# Nanobody designs against a STAS domain-containing protein

The target was a STAS domain-containing protein from Planctomycetota.

Target sequence: MFTRTKQGAVDVIAGTDPLNVDYVDDAAGVIDDCLSSGPARIVVDMRQIPLLDSAGLELLLSLHDRCVERGGMLHLAGPSPLCRDILEVTGVISHFDVFSDPVDAAGSFAQ

Starting nanobody, numbered sequentially along the chain: QVQLQESGGGLVQPGGSLRLSCAASGTILEYSLNGWYRQAPGKERELVASILGEGIINYAESVEGRFTISRDNVKNTLYLQMNSLKPEDTAMYYCRDVFTESWGQGTQVTVSS

Backbone model:
Amino acid sequence: MFTRTKQGAVDVIAGTDPLNVDYVDDAAGVIDDCLSSGPARIVVDMRQIPLLDSAGLELLLSLHDRCVERGGMLHLAGPSPLCRDILEVTGVISHFDVFSDPVDAAGSFAQ
Amino acid sequence: QVQLQESGGGLVQPGGSLRLSCAASGTILEYSLNGWYRQAPGKERELVASILGEGIINYAESVEGRFTISRDNVKNTLYLQMNSLKPEDTAMYYCRDVFTESWGQGTQVTVSS
């Protein structure tokens, strides 16, 4: 399950399901709604996301690009040790600013 | 039981080539994140290359353009082709299956100066 909340003008997307081939469409649906209705300022709260696979990584990269195209950004917050390891080993982490806390990630947009 | 077995290391002159293999059992490499790492004496183990699925490949800057990671899904075997070898590439090389947190025993690569 993936949920959207607002923190000011920032959309915070959280979930408890893996970002994998089985759940990426659910996550994409929530994030597409954010992009259709607001500034592309998105935080993905990963604190409860248990796993990433290639589909999840491709989704994050695609959404980051879509945010940038609209003058916004997509930040990551609180990846688990396993998910952070996946981001690092694949080199995907270099495309993102990663925060320990979704509040800090959302606050970064105030600058 | 996950088992990873490296082979193909050896002594080679600078500028030479080697191909490392990592045969896997107890895991299906195609469905995991696979990597090659190396550790030189007195240094920390470092990532050399990784592959996830068919399209996500990462290389350390120090080896990019010289090394190629690949996987044979029929043989369930991970490869590292190492070209233009330098003395700085001398290390013990390990394969890793990230999703199962499994490591091989390592294979020594020595590039003579």

All structures and outcomes here were computed predictions, and none came from an assay.

## CDR2 and CDR3

The first design combined Leu52Glu, Asn58Glu and Phe99Tyr. In the starting binder, Leu52 lay against target Asp53, Ser54 and Thr90, Asn58 hydrogen-bonded to the backbone of target Val89 and touched Thr90, and Phe99 rested on target Ile86. Predicted binding was severely impaired, and the starting design remained the baseline. No reliable pose emerged. A glutamate beside target Asp53 may have been repelled, but no swap was isolated.

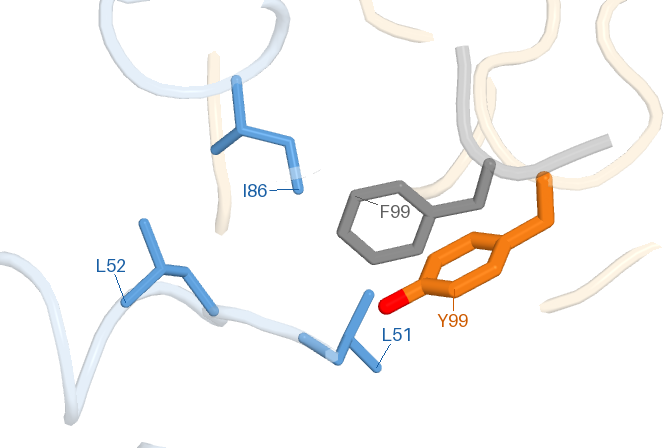
Phe99Tyr, laid onto the earlier pose near target Leu51, Leu52 and Ile86, with the old side chain gray, the new one orange and target residues blue. Here and below, any dashes link polar atoms that lie close in one sampled model; only those that persist from model to model count as bonds in the text.

Next came Asn58His, Arg96Asn and Phe99Leu, replacing the binder's hydrogen bond to target Val89, its salt bridge with Asp85 and its aromatic contact with Ile86. The modelled interaction was greatly weakened. His58 touched target Thr90 and Gly91 without the hydrogen bond, Asn96 made no lasting contact, and Leu99 stayed on Ile86. Binder Val98 gained contact with Val89, apparently too little to offset the lost polar anchors.

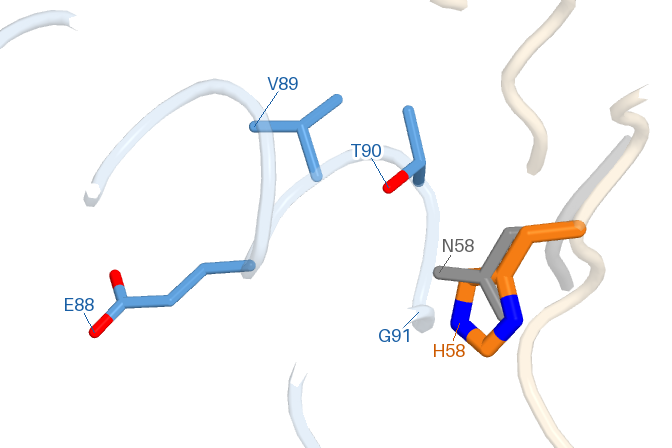
Asn58His beside target Glu88, Val89, Thr90 and Gly91.

Arg96Thr changed only the residue paired with target Asp85. The result was a predicted affinity loss. Short, neutral Thr96 held no steady contact. Binder Glu101 also ceased to sit near the like-charged Asp85, but any relief seemed to be worth less than the salt bridge.

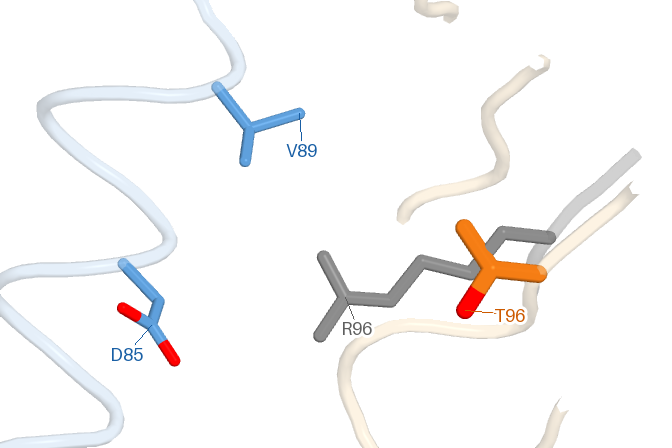
Arg96Thr with target Asp85 and Val89.

## The surface around target Val89

Leu33Phe, Asn58Leu and Arg96Lys were made together. Binder Leu33 in CDR1 had nestled against target Ile86, Val89 and Thr90, while Asn58 and Arg96 held the Val89 backbone and Asp85. Binding was predicted to be badly impaired, with no dependable pose. Lysine kept the charge, but leucine could not supply a side-chain hydrogen bond, and phenylalanine may have crowded the patch.

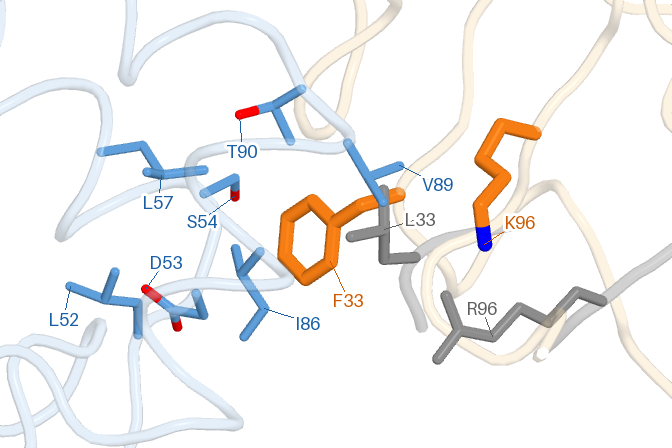
Leu33Phe and Arg96Lys, with target residues including Leu57, Ile86, Val89 and Thr90.

Leu33Ala alone trimmed the side chain that met target Ile86, Val89 and Thr90. The computed interaction was drastically weakened, and the complex had no convincing arrangement. Alanine was probably too small to cover this largely hydrophobic patch, which suggested that Leu33 was central to the interface.

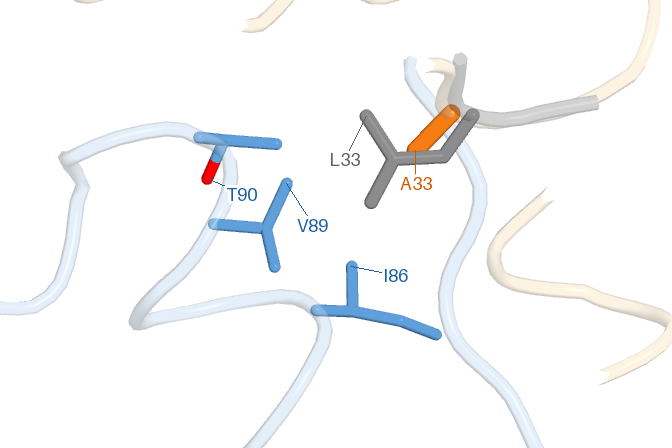
Leu33Ala facing target Ile86, Val89 and Thr90.

Ser50His was paired with Arg96Ile. Binder Ser50 had touched target Val89 and hydrogen-bonded to its backbone, and Arg96 had bridged to Asp85. A large affinity loss was predicted, and the pose was uncertain. Isoleucine could not form the salt bridge, and a histidine ring may not have fitted the serine's space.

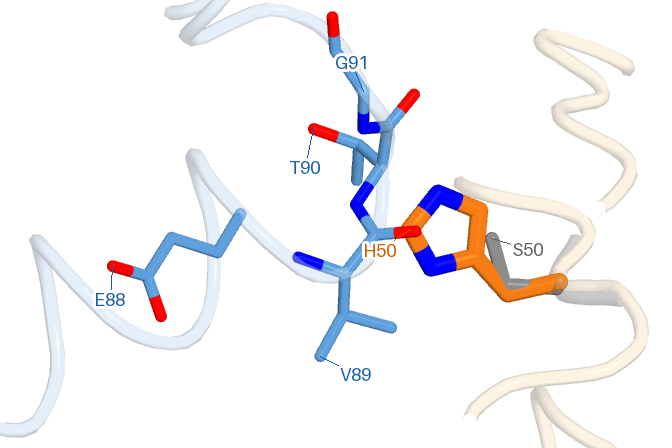
Ser50His, laid onto the earlier pose by target Glu88, Val89, Thr90 and Gly91.

## Position 52 and the CDR3 contacts

Leu52Met altered the binder side chain lying against target Asp53, Ser54 and Thr90. Predicted binding was improved, and this design became the baseline. Met52 touched the same residues, so the contacts did not explain the gain. A flexible hydrophobic chain may simply have settled more comfortably there.

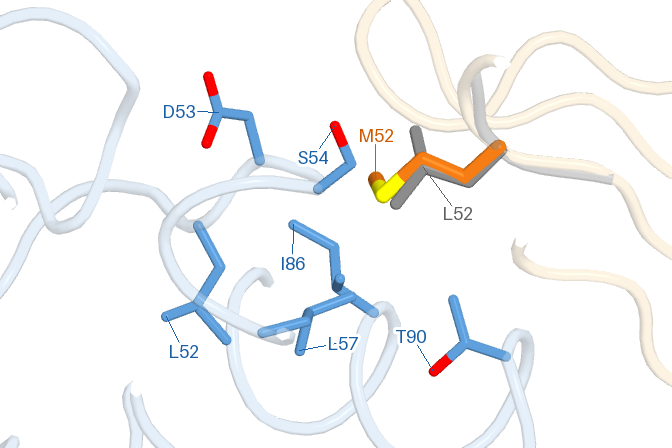
Leu52Met on the binder, with target residues including Asp53, Ser54, Leu57 and Thr90.

Asn58Trp, Arg96Tyr and Val98Leu followed. The first two replaced the partners of target Val89 and Asp85, while binder Val98 had only grazed target Leu82, Asp85, Ile86 and Val89. The predicted interaction was much weakened, with no trustworthy pose. Putting bulky rings in place of both polar anchors was a plausible cause, leaving the effect of Leu98 unknown.

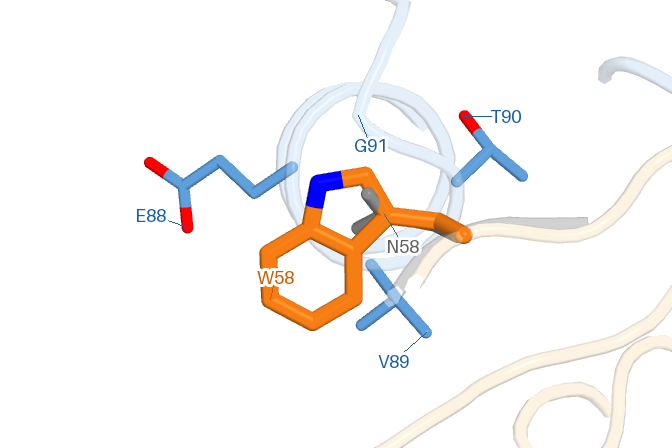
Asn58Trp, laid onto the earlier pose near target Glu88, Val89, Thr90 and Gly91.

Leu33Val and Met52Asn changed the binder's contact with target Ile86, Val89 and Thr90 and its contact with Asp53, Ser54 and Thr90. Predicted affinity fell steeply, and no clear pose was found. Valine may have been too short, as alanine seemed to be, and asparagine gave up hydrophobic surface. Either could have been responsible.

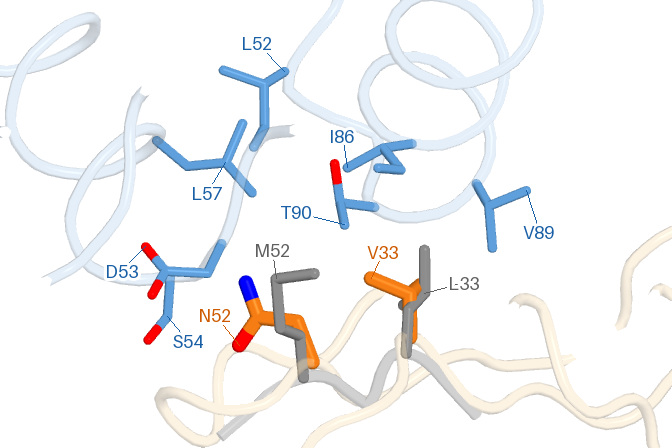
Met52Asn and Leu33Val, laid onto the earlier pose by target residues including Asp53, Ser54, Ile86, Val89 and Thr90.

Arg96Val put a small hydrophobic residue in place of the partner of target Asp85. Modelled binding was impaired. Val96 made no stable contact, although binder Val98 now leaned on target Val89. As with threonine, the missing salt bridge was the likely cost.

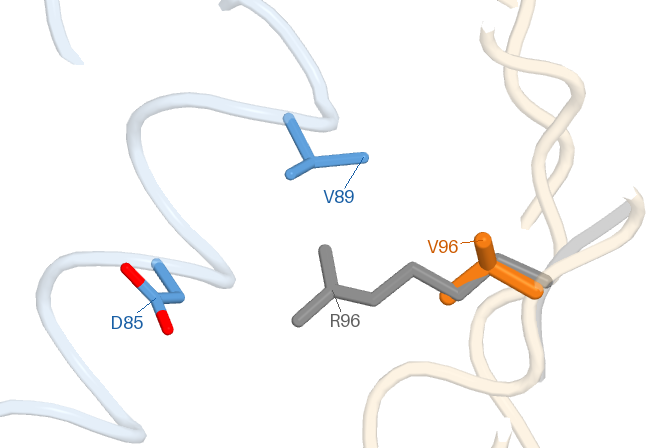
Arg96Val with target Asp85 and Val89.

## Target Ser54, Leu57 and Asp85

Ser50Thr and Ile56Leu were both conservative swaps. Binder Ser50 had bonded to the backbone of target Val89, and Ile56 had covered target Ser54, Leu57 and Thr90. The computed interaction was greatly weakened. Thr50 kept the serine's contacts, but Leu56 lost Ser54 and binder Met52 lost Thr90. Small changes in branching may have shifted how CDR2 sat.

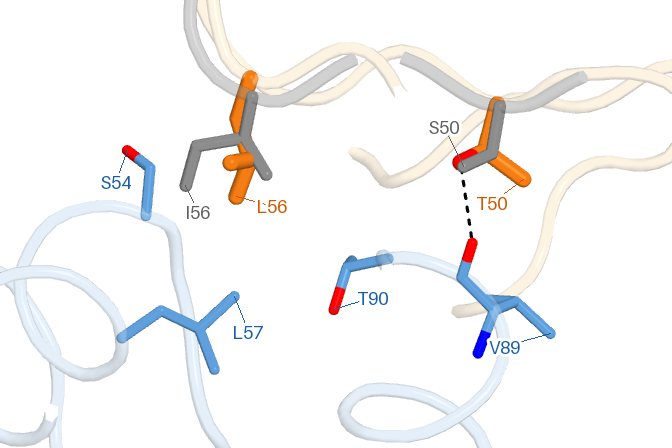
Ile56Leu and Ser50Thr with target Ser54, Leu57, Val89 and Thr90.

Ile56Val shortened that same contact with target Ser54, Leu57 and Thr90, alongside Phe99Ile, whose ring touched target Leu51 and Ile86 in the baseline. Predicted affinity was about level, and the baseline stood. Val56 kept Ser54 and Thr90 but no longer reached Leu57, while Ile99 kept both partners. Both sites appeared to tolerate these smaller hydrophobic residues, at least together.

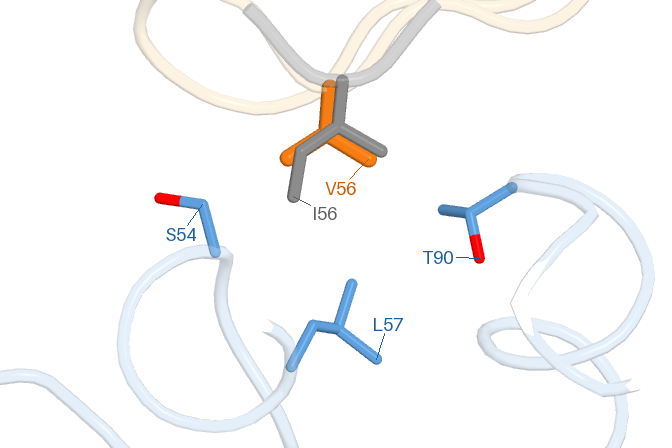
Ile56Val against target Ser54, Leu57 and Thr90.

Gly55Asn, Phe99Tyr and Glu101Gln came as a set. Binder Gly55 had no steady contact, Phe99 lay on target Leu51 and Ile86, and Glu101 sat close to the like-charged target Asp85. Predicted binding was improved, and all three swaps entered the baseline.

Tyr99 kept the ring's contacts and added a hydrogen bond to the backbone of target Leu52, while Gln101 hydrogen-bonded to Asp85. Asn55 stayed off the target, binder Val98 gained Val89, and Met52 lost Thr90. The new bonds and the removal of charge repulsion probably helped, though their shares could not be separated. Phe99Tyr had also been in the first design, which now pointed suspicion at that design's glutamates.

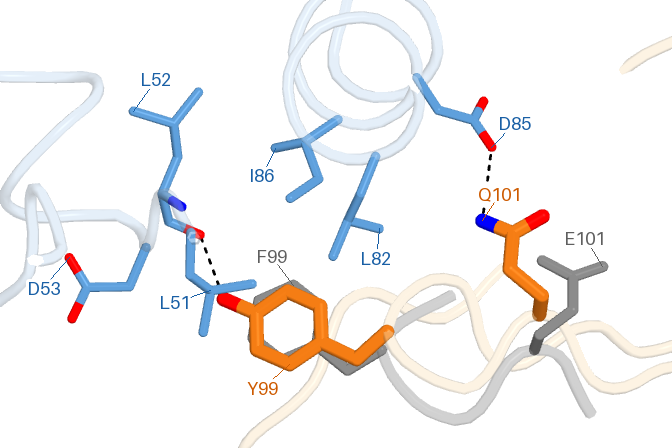
Phe99Tyr and Glu101Gln, with target residues including Leu51, Leu52, Asp85 and Ile86.

## The CDR2 face and its neighbours

Ile56Tyr and Asn58Gly replaced the binder's contact with target Ser54, Leu57 and Thr90 and one of its hydrogen bonds to the Val89 backbone. The modelled interaction was weakened. Tyr56 touched target Ser54, Leu57, Glu58 and Val92, and hydrogen-bonded to Glu58. However, Gly58 held nothing, and binder Ser50 no longer pressed against Val89. A looser grip on Val89 seemed to outweigh the tyrosine's wider reach.

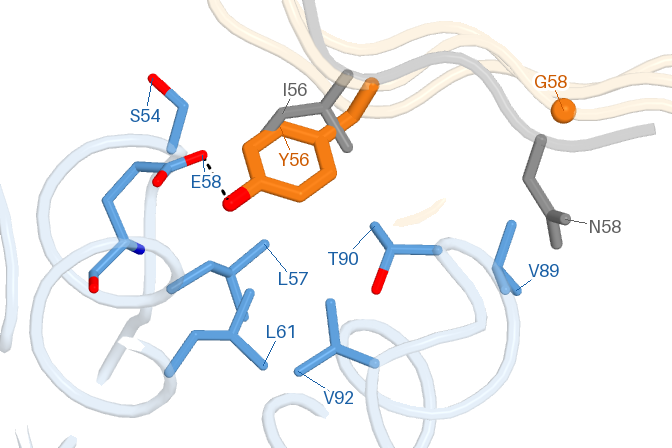
Ile56Tyr and Asn58Gly, with target residues including Leu57, Glu58, Val89 and Val92.

Asn34Val was combined with Met52Ile. Binder Asn34 had no regular target contact, and Met52 by then rested on target Asp53, Ser54 and Leu57. An affinity gain was predicted, and both swaps joined the baseline. Ile52 kept the same partners and Val34 stayed off the target, so the contacts gave no explanation. A more rigid side chain at 52 or better internal packing at 34 might have contributed.

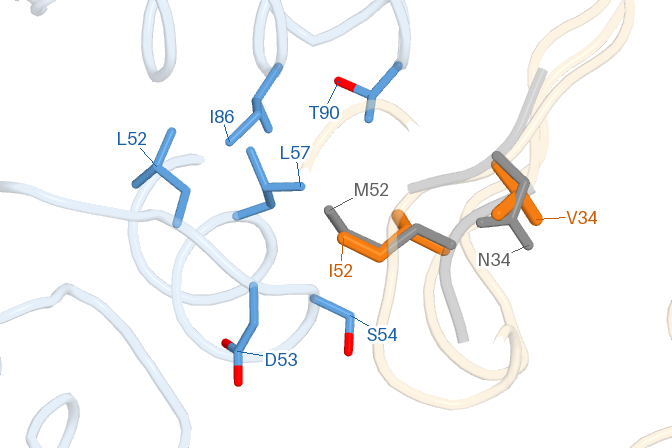
Met52Ile and Asn34Val, with target residues including Asp53, Ser54 and Leu57.

Ser50Arg, Gly53Asp and Tyr99Leu were introduced together. Binder Ser50 had held the backbone of target Val89, Gly53 had brushed target Ser54, and Tyr99 had touched target Leu51 and Ile86 while bonding to the Leu52 backbone. Predicted binding was severely impaired, and no credible pose remained. Charged side chains may not have fitted where small residues had been, and leucine lacked the tyrosine's hydroxyl.

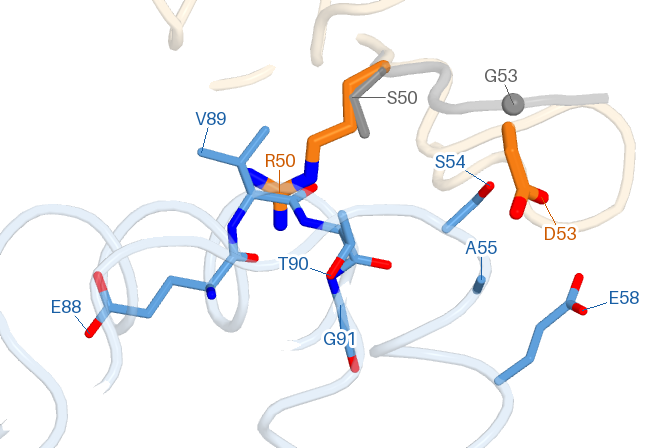
Gly53Asp and Ser50Arg, laid onto the earlier pose by target residues including Ser54, Glu58, Glu88 and Val89.

Ser50Thr returned with Tyr99Met, changing the residues bonded to the backbones of target Val89 and Leu52. The computed interaction was much weakened. Thr50 again kept its contacts. Met99 still touched target Leu51 and Ile86 but lost the hydrogen bond, and binder Val98 slipped off Val89. That bond may have mattered, though the poor showing of both Thr50 designs also hinted that the extra methyl group was unwelcome.

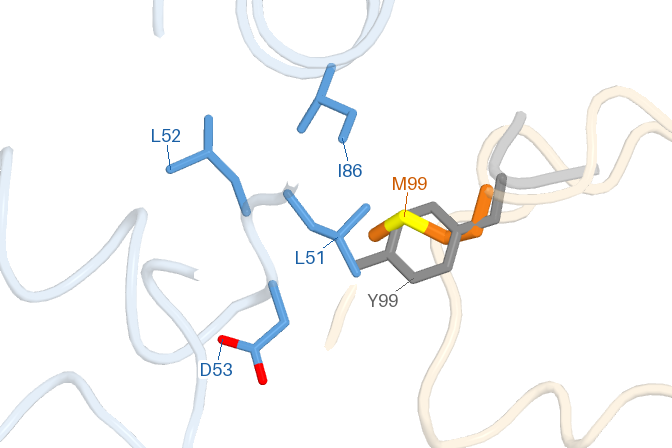
Tyr99Met with target Leu51, Leu52, Asp53 and Ile86.

Gly53Leu added a side chain where the binder only skimmed target Ser54. A large affinity loss was predicted. Leu53 itself still made only glancing contact, but binder Ile52 lost target Leu57 and Ile56 lost Ser54. Glycine probably allowed a loop shape or close approach that its neighbours needed.

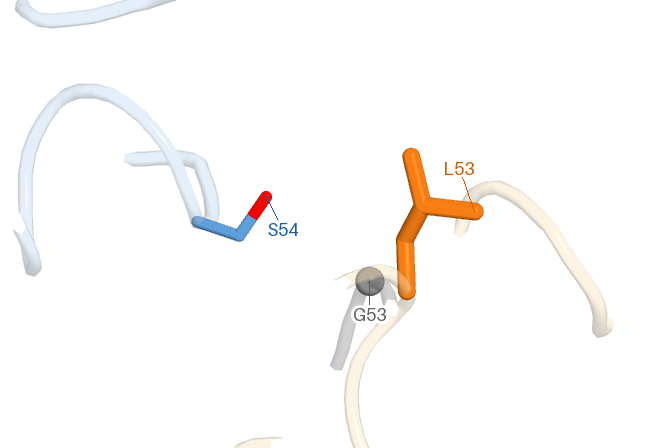
Gly53Leu beside target Ser54.

Ser50Gly and Asn58Met replaced both binder side chains that hydrogen-bonded to the backbone of target Val89. Predicted binding was badly impaired, with no well-defined pose. Neither replacement offered an equivalent polar group, which probably left that backbone without its partners.

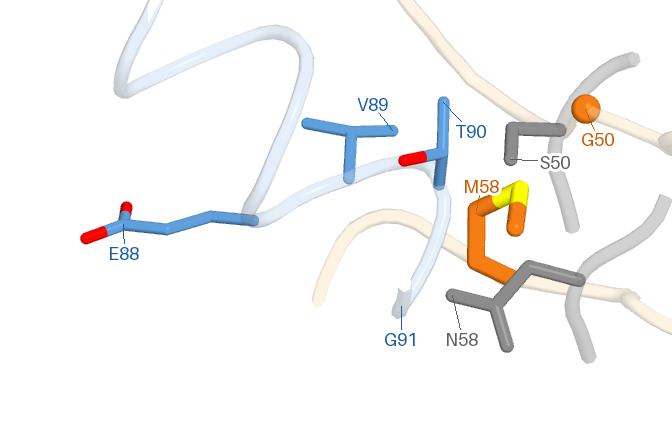
Asn58Met and Ser50Gly, laid onto the earlier pose near target Glu88, Val89, Thr90 and Gly91.

## What the target wants from a binder

The best design carried Asn34Val, Leu52Ile (by way of methionine), Gly55Asn, Phe99Tyr and Glu101Gln. It was predicted to bind far better than the start, with a confidently modelled interface.

Its sequence: QVQLQESGGGLVQPGGSLRLSCAASGTILEYSLVGWYRQAPGKERELVASIIGENIINYAESVEGRFTISRDNVKNTLYLQMNSLKPEDTAMYYCRDVYTQSWGQGTQVTVSS

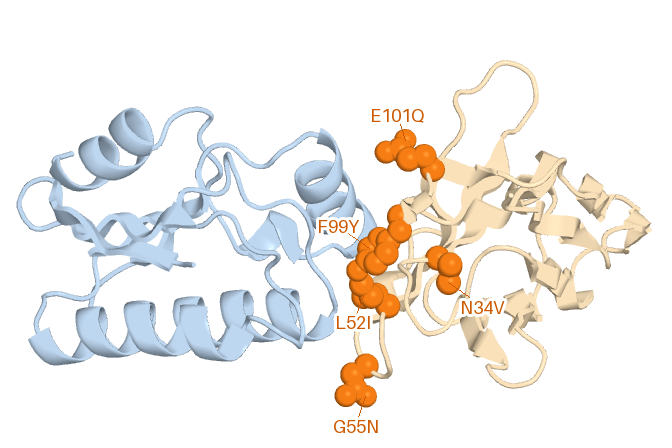
The final complex, with the target pale blue, the binder pale orange and side chains that differ from the start as orange spheres.

The predictions favored a binder centered on target Ile86, Val89 and Thr90. Binder Leu33 covered that patch, with framework Leu47 and CDR3 Val98 also against Val89, while Ser50 and Asn58 hydrogen-bonded to the Val89 backbone. Every design that changed 33, 50 or 58 fared worse, although only Leu33Ala was tested alone.

Around target Ser54 and Leu57, the models favored aliphatic side chains: isoleucine or methionine at binder position 52 and isoleucine or valine at 56, with glycine kept at 53. Target Asp85 was best served by Arg96 and, apparently, a neutral residue at 101. At 99, the favored tyrosine covered target Leu51 and Ile86 and bonded to the Leu52 backbone.

The predictions argued against shrinking Leu33, adding bulk at 50 or 53, placing acidic side chains near the target's aspartates, and giving up the Asp85 salt bridge or the Val89 hydrogen bonds.